Scientist: An arginine on a helix, with acidic neighbours and a strand running nearby, marks this site on the ribosomal subunit interface protein. The binder is a nanobody, numbered sequentially rather than by an antibody scheme.

The target sequence is: MDVKIQTVHFESDEKLIEFVRKKLDKLNTFHDRITKVDVFLKLDNVVHTLKDKIVELRVHVPKRDFFVKASSKSFEESFDNAYLSLINQLKRQKEKQAA

The starting nanobody is: AVQLQASGGGFVQPGGSLRLSCAASGFISGNRDMGWFRQAPGKEREFVSAISGTGSYTYYADSVKGRFTISRDNSKNTVYLQMNSLRAEDTATYYCARVKPGWYTNGYYESDYAVWGQGTQVTVSS

This is the structural model for those sequences.
Amino acid sequence: MDVKIQTVHFESDEKLIEFVRKKLDKLNTFHDRITKVDVFLKLDNVVHTLKDKIVELRVHVPKRDFFVKASSKSFEESFDNAYLSLINQLKRQKEKQAA
Amino acid sequence: AVQLQASGGGFVQPGGSLRLSCAASGFISGNRDMGWFRQAPGKEREFVSAISGTGSYTYYADSVKGRFTISRDNSKNTVYLQMNSLRAEDTATYYCARVKPGWYTNGYYESDYAVWGQGTQVTVSS
Repeated sequence: MDVKIQTVHFESDEKLIEFVRKKLDKLNTFHDRITKVDVFLKLDNVVHTLKDKIVELRVHVPKRDFFVKASSKSFEESFDNAYLSLINQLKRQKEKQAA
Repeated sequence: AVQLQASGGGFVQPGGSLRLSCAASGFISGNRDMGWFRQAPGKEREFVSAISGTGSYTYYADSVKGRFTISRDNSKNTVYLQMNSLRAEDTATYYCARVKPGWYTNGYYESDYAVWGQGTQVTVSS
């Protein structure tokens, strides 16, 4: 699984990046059809809001891409919310293929 | 601006070892993901190894797994490539590279890197 993590409008600390890498290692263990994951960690600099930590995931499987997004007060919470959304979309795709 | 100096190349017999160094100098902000690539005459540049900013994650091309070890000393702004059990096919110019600001990657693609060293020659021949 190829991984790319990008930060937008802020400088990340190493702990946040390692958190993301660790979560993606876990995803790879349970979902071996994923070929690439693009992670975008964005700070919303335009509006002074409480939910300004945005996570976007673009996930590539054979023949299809999935895209999920979440925002929160922290990047870790946003990542976990986006991750849950991704898992739900992957489950729905499996159910459609089984029907 | 950041500059990268690769060193430690040389002439070695098959089965031998070399240790490459990549020292960063100039304006350095934080510990960046780094990689090693190599290019033999007449061939395309290929991925060899990569290391995360903290050193906690390392990646290797299949052709070098078990023989090469990447490491780093962030107090010296230096990345190392220990090359053991060298073979004739390891003969190449070895380049170190620094990942783009704000990017973190497994390091496989040249397009992920913004700064490149001038390279150091490794020649493996009897």

Colleague: Every structure and binding verdict here comes from computation, and none from experiment. The nanobody's CDR3 loop lies along the target's first residues, making backbone hydrogen bonds to Val3, Ile5 and Thr7 of the strand. CDR1 and CDR2 face the target's helix, which carries Glu14, Glu18 and that arginine, Arg21.

Scientist: In CDR3, Tyr104 pairs with the backbone of target Ile5 and rests against Ile5 and Ile17. Give me a call on Tyr104 to Phe: keep, cut, or indifferent?

Colleague: Indifferent; predicted binding is about flat, so the starting design remains the current lead. Phe makes the same contacts, which suggests that the hydroxyl adds little beside these isoleucines.

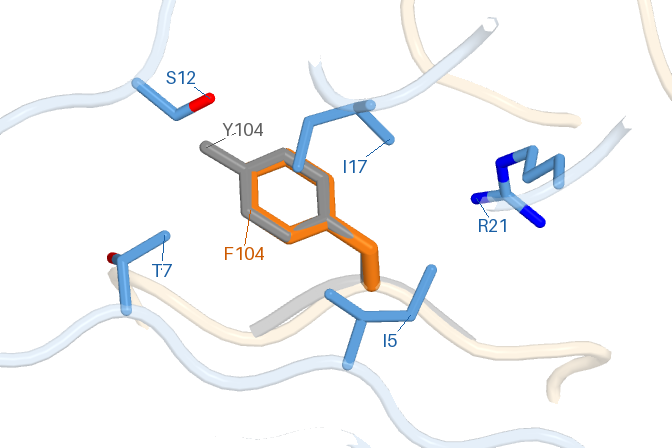
Tyr104 to Phe, with the old side chain gray, the new one orange, and target residues including Ile5 and Ile17 blue. Only one of the repeated predictions is pictured each time, with dashes for its possible hydrogen bonds; the text goes by what most predictions agree on, which may be fewer bonds.

Scientist: In CDR2, Gly53 grazes target Glu14, and Tyr57 lies against Arg21. Is binding worse or better with Gly53 to Tyr plus Tyr57 to Asp?

Colleague: Far worse, in the prediction. The candidate has no reliable placement, so there are no contacts to explain it. A ring may not fit where glycine sits, or Asp may be repelled by the helix's acidic residues.

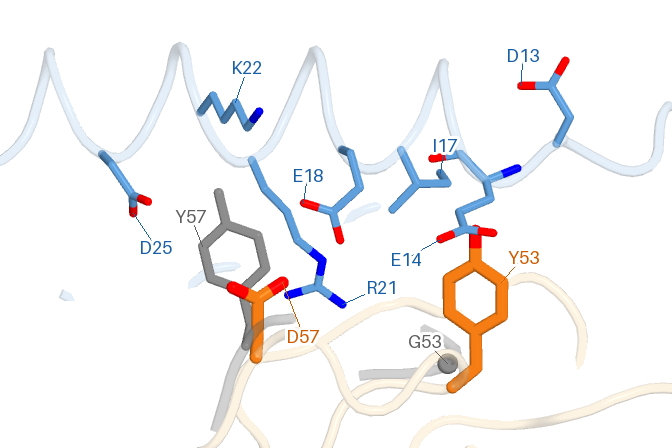
Gly53 to Tyr and Tyr57 to Asp, near target Glu14, Glu18 and Arg21.

Scientist: How would you characterise Tyr57 to Gln with Ser111 to Glu? The first replaces that same ring on Arg21, while the CDR3 serine has no steady target contact.

Colleague: The modelled bound state is strongly destabilised, and its geometry is uncertain. Losing the ring is a plausible cause, though the added negative charge could also contribute.

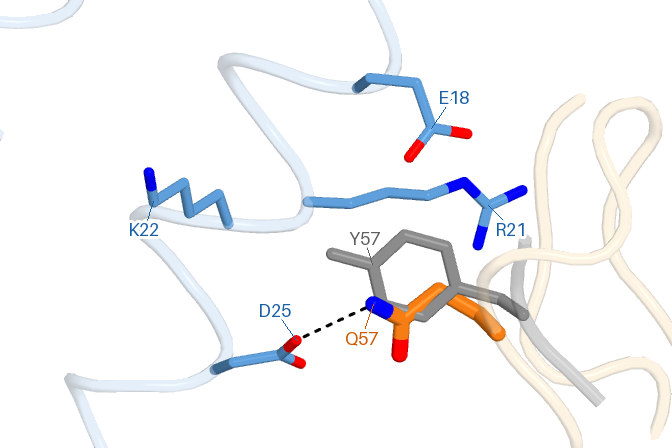
Tyr57 to Gln, near target Arg21 and Asp25.

Scientist: Asn31 in CDR1 brushes target Glu14. Asn106 in CDR3 bonds to the backbone of target Met1 and Val3 and sits against Val3. With Asn31 to Lys and Asn106 to Leu, would the binder hold on more firmly?

Colleague: No, it is expected to hold far less firmly, and no dependable complex emerges. Leu cannot make side-chain hydrogen bonds, which may loosen that end of the strand, but this pair alone cannot assign blame.

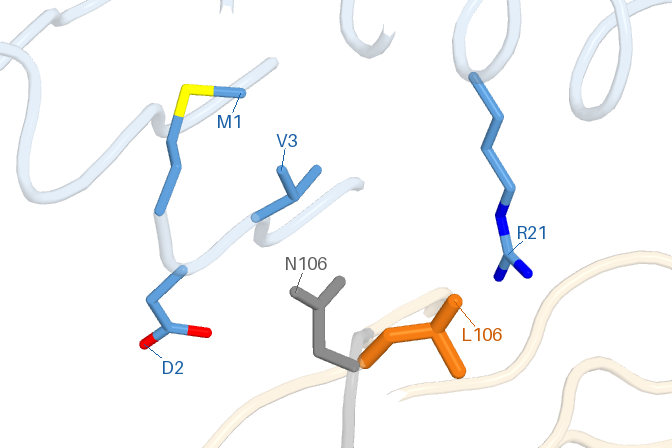
Asn106 to Leu, near target Met1, Asp2 and Val3.

Scientist: Asp33 in CDR1 forms a salt bridge with target Arg21, and Tyr109 in CDR3 leans on target Asp2. Is binding impaired by Asp33 to Arg with Tyr109 to Trp?

Colleague: Yes, severely, by prediction, with no clear docking position. Putting a positive charge opposite Arg21 probably turns attraction into repulsion, although the bulkier Trp may matter too.

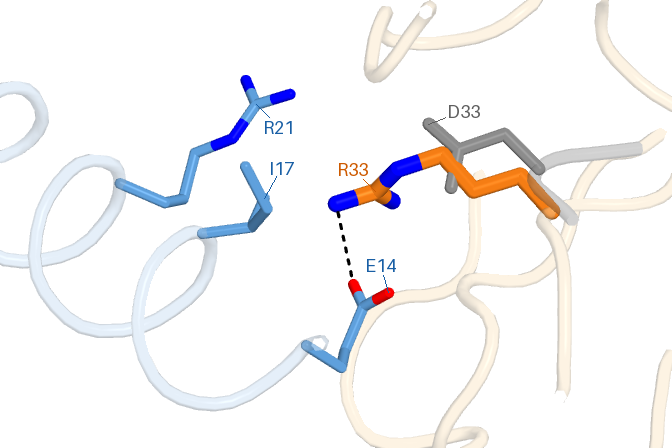
Asp33 to Arg, near target Glu14, Ile17 and Arg21.

Scientist: Trp103 in CDR3 lies across target Lys4 and Gln6. Label Trp103 to Asn as gain, loss, or neutral.

Colleague: Neutral for computed binding, so Trp stays. Asn hydrogen-bonds to Gln6, while binder Tyr108 and Tyr109 pick up contacts with target Asp2, and binder Asp112 settles against Lys4. These may offset the lost ring.

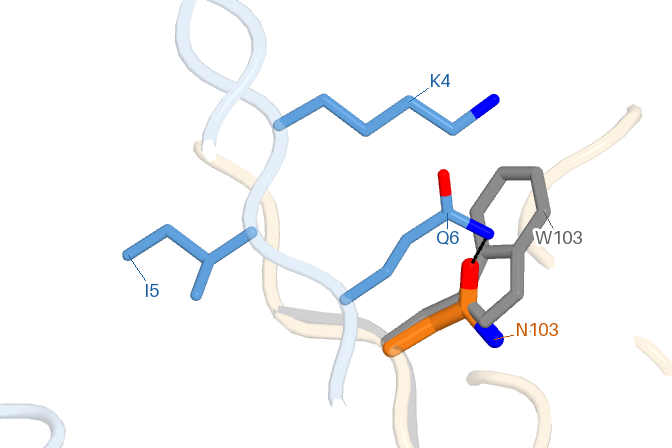
Trp103 to Asn, near target Lys4, Ile5 and Gln6.

Scientist: Back to Tyr104, against target Ile5 and Ile17. What is your call on Tyr104 to Gln?

Colleague: Cut; predicted binding worsens sharply, and the binder cannot be placed with confidence. Since Phe is tolerated and Gln is not, the isoleucines seem to need a large hydrophobic face against them.

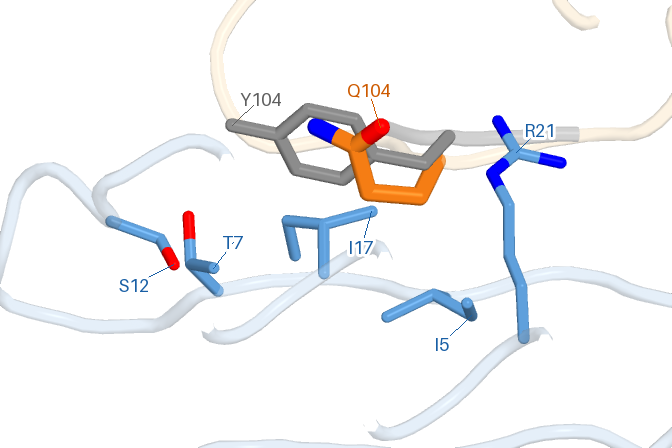
Tyr104 to Gln, laid onto the earlier design's pose, near target Ile5 and Ile17.

Scientist: Gly102 in CDR3 makes a backbone hydrogen bond with target Thr7. Is binding worse or better with Gly102 to Asn?

Colleague: Better, as modelled, and this candidate becomes the current lead. The backbone bond survives, and the new side chain both touches Thr7 and hydrogen-bonds to it. A short amide appears well matched to threonine's small polar side chain.

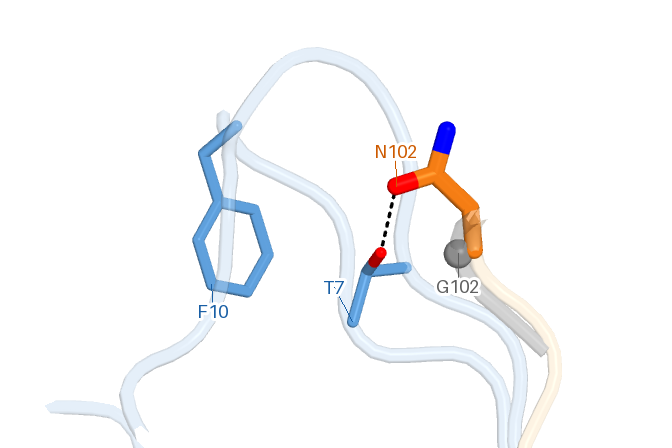
Gly102 to Asn, near target Thr7 and Phe10.

Scientist: What do Trp103 to Leu and Tyr104 to Glu do to the bound state? The Trp covers target Lys4 and Gln6, and the Tyr meets the isoleucines.

Colleague: They are predicted to destabilise it greatly, leaving no trustworthy structure. Burying a carboxylate against isoleucines is costly, which would fit the Gln result, but Leu's share is unknown.

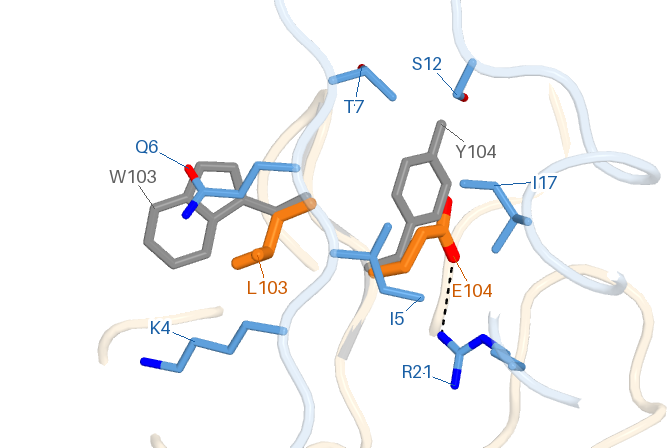
Trp103 to Leu and Tyr104 to Glu, near target Lys4, Ile5, Gln6 and Ile17.

Scientist: Take that same Trp, along with Thr105, which hydrogen-bonds to the backbone of target Val3. Would Trp103 to Tyr with Thr105 to Ser give a firmer hold?

Colleague: Yes, a firmer predicted hold, and both swaps join Asn102 in the current lead. Tyr still covers Lys4 and Gln6, but Ser only skims the target, and binder Asp112 loses its salt bridge to Lys4. The contacts don't explain the gain, and neither swap can claim it alone.

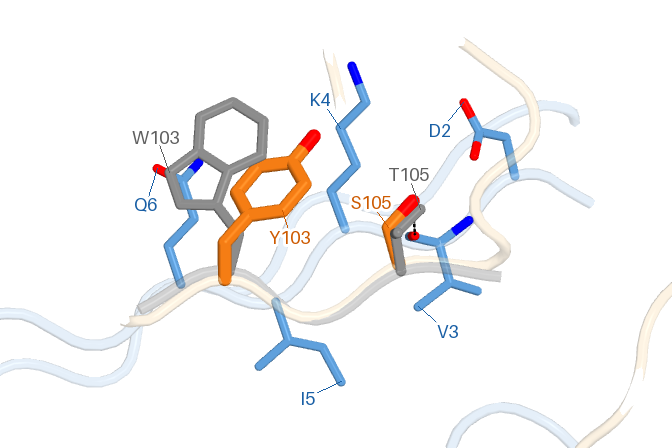
Trp103 to Tyr and Thr105 to Ser, near target Val3, Lys4 and Gln6.

Scientist: Tyr57 now rests on target Arg21 and Asp25 and hydrogen-bonds to Asp25, while Asn31 hardly reaches Glu14. Is binding impaired by Asn31 to Lys with Tyr57 to His?

Colleague: Not at all; computed binding is enhanced, and both enter the current lead. Lys31 lies against Glu14 and forms a salt bridge. His57 keeps a ring on Arg21 and the bond to Asp25. Elsewhere, binder Asn106 regains its bond to Met1, and binder Tyr59 loses one to Arg21. The charge pairing may help, though the swaps aren't separated. It also makes Leu106 the likelier culprit in the earlier Lys31 candidate.

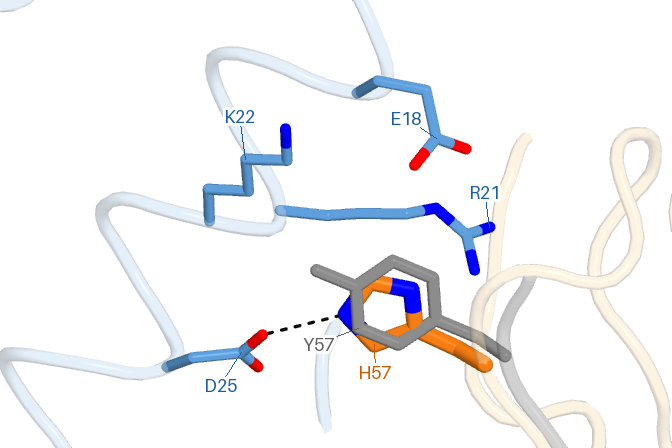
Tyr57 to His, near target Arg21 and Asp25.

Scientist: So His57 holds target Arg21 and Asp25, and Asn102 holds Thr7. Is His57 to Asn with Asn102 to Gln a gain, a loss, or neutral?

Colleague: A large predicted loss. Gln102 keeps the Thr7 bonds and adds one to the backbone of target Phe10, but Asn57 scarcely meets Arg21 and loses Asp25. Binder Thr54 also stops resting on Glu18. I suspect the missing ring, as with Asp and Gln at 57, though none of those swaps comes alone.

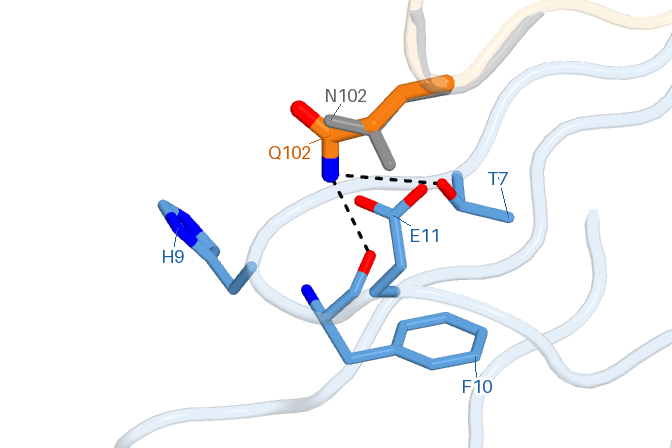
Asn102 to Gln, near target Thr7 and Phe10.

Scientist: In the current lead, Tyr109 only grazes target Asp2. Keep, cut, or indifferent on Tyr109 to Asp?

Colleague: Cut; modelled binding is much worse. Asp109 does form a salt bridge with target Lys4, and other contacts appear, but binder Tyr103 comes off Lys4 and Thr54 loses its hold on Glu18. The new charge pair may come at the expense of the wider fit.

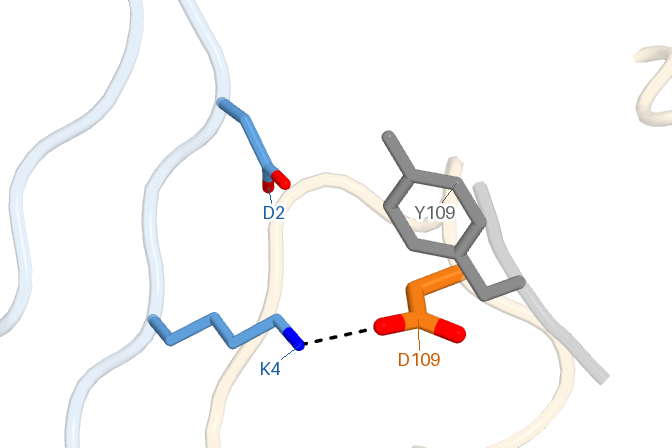
Tyr109 to Asp, near target Asp2 and Lys4.

Scientist: Tyr103 covers target Lys4 and Gln6, and Tyr104 meets Ile5 and Ile17. Is binding worse or better with Tyr103 to Val and Tyr104 to Gly?

Colleague: Much worse, by prediction. Gly104 keeps the backbone bond to Ile5 but has no side chain for the isoleucines, and Val103 makes only glancing contact. Binder Pro101 gains hydrogen bonds to target Ser12, apparently too little to replace the lost packing.

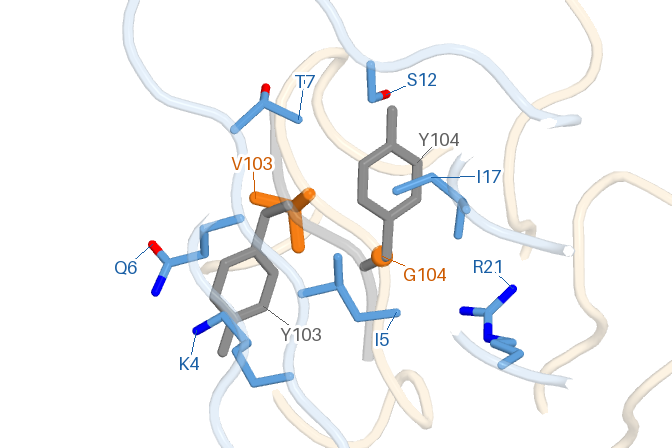
Tyr103 to Val and Tyr104 to Gly, near target Lys4, Ile5, Ser12 and Ile17.

Scientist: In the current lead, Ser105 bonds to the backbone of target Val3. Asn106 bonds to Met1 and Val3 and nestles against Asp2 and Val3. How would you characterise Ser105 to Tyr with Asn106 to Asp?

Colleague: The computed bound state is heavily destabilised, with no settled arrangement to inspect. Tyr may crowd the strand, while Asp gives up the amide's hydrogen-bond donor and brings a negative charge near Asp2. Either could be responsible.

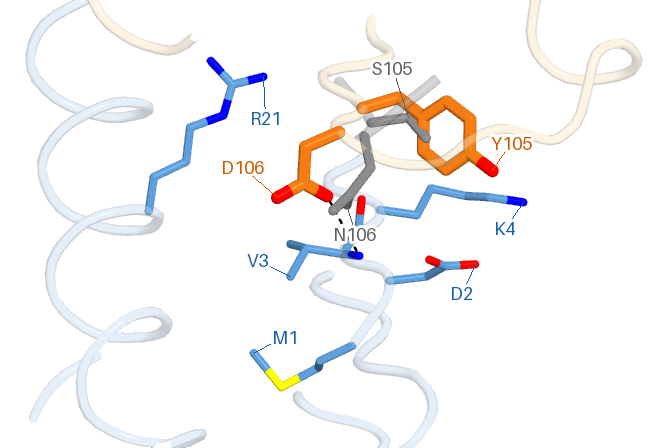
Ser105 to Tyr and Asn106 to Asp, near target Met1, Asp2 and Val3.

Scientist: Asn102 bonds to target Thr7, and Tyr103 lies over Lys4 and Gln6. Would the binder grip more firmly with Asn102 to Arg and Tyr103 to Arg?

Colleague: No, far less firmly, according to the prediction, and its position is unresolved. Arg may be too long for the Thr7 contact, or be repelled by Lys4.

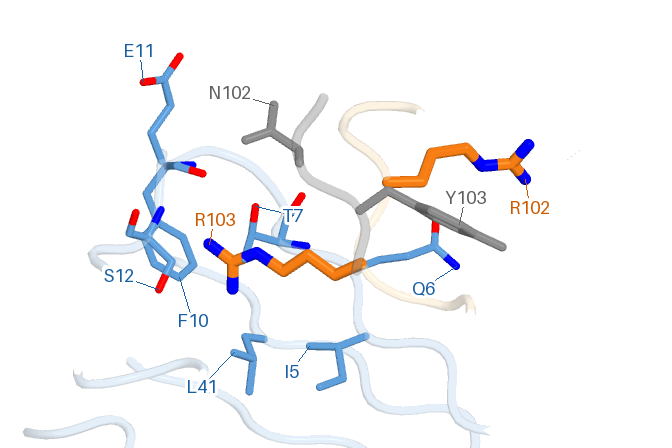
Asn102 to Arg and Tyr103 to Arg, laid onto the earlier design's pose, near target Gln6, Thr7 and Phe10.

Scientist: Is binding impaired by Asn102 to Gly, at that Thr7 contact, together with Tyr108 to Arg? The CDR3 tyrosine only brushes target Met1 and Asp2.

Colleague: Yes, predicted binding is greatly impaired. Gly keeps only the backbone bond to Thr7, and Arg108 hardly touches Asp2. Binder Tyr103 also loses Lys4, and Ser105 its bond to Val3. Undoing the helpful Asn probably costs something, but Arg may add to the damage.

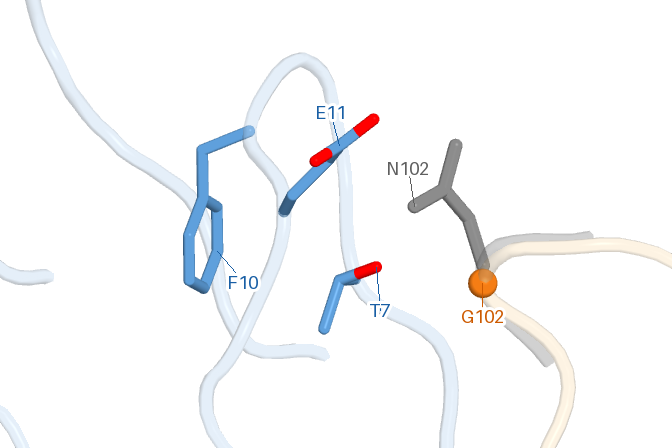
Asn102 to Gly, near target Thr7, Phe10 and Glu11.

Scientist: Which design comes out best overall?

Colleague: The one carrying Asn31 to Lys, Tyr57 to His, Gly102 to Asn, Trp103 to Tyr and Thr105 to Ser. It is predicted to bind far better than the start, with a confidently modelled interface.

Its sequence is: AVQLQASGGGFVQPGGSLRLSCAASGFISGKRDMGWFRQAPGKEREFVSAISGTGSHTYYADSVKGRFTISRDNSKNTVYLQMNSLRAEDTATYYCARVKPNYYSNGYYESDYAVWGQGTQVTVSS

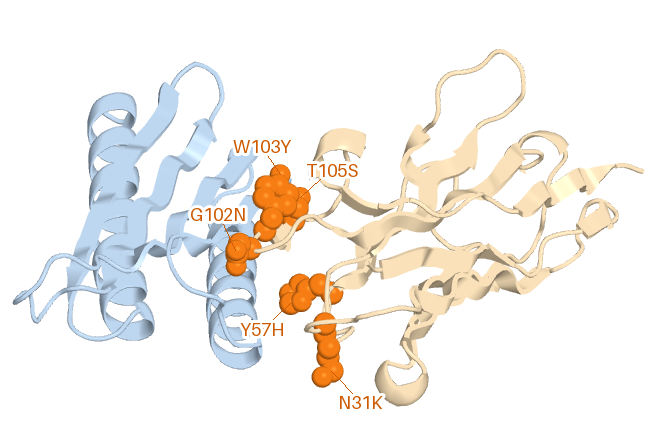
The whole final complex, with the target pale blue, the binder pale orange, and side chains that differ from the start as orange spheres.

Scientist: What does this target want from a binder?

Colleague: Along the target's strand, the predictions favor CDR3 backbone pairing with Val3, Ile5 and Thr7, supported by an aromatic ring at binder position 104 against Ile5 and Ile17. They favor Asn at 102 for Thr7, a small hydroxyl side chain at 105, and Asn at 106 for the backbone of Met1 and Val3. Position 103 is more tolerant, with Tyr over Lys4 and Gln6 in the best design.

On the helix, they favor complementary charges, with binder Lys31 facing Glu14 and binder Asp33 facing Arg21. The hydroxyl-bearing Thr54 and Ser56 bond to target Glu18, and a polar ring at 57 serves Arg21 and Asp25.

The clearest things to avoid are a flexible polar residue in place of the ring at 104, and Asp at 109 despite its salt bridge. Paired swaps also argue, less directly, against bulk at 53 or 105, Arg at 33, 102 or 103, and giving up the ring at 57 or the amide at 106.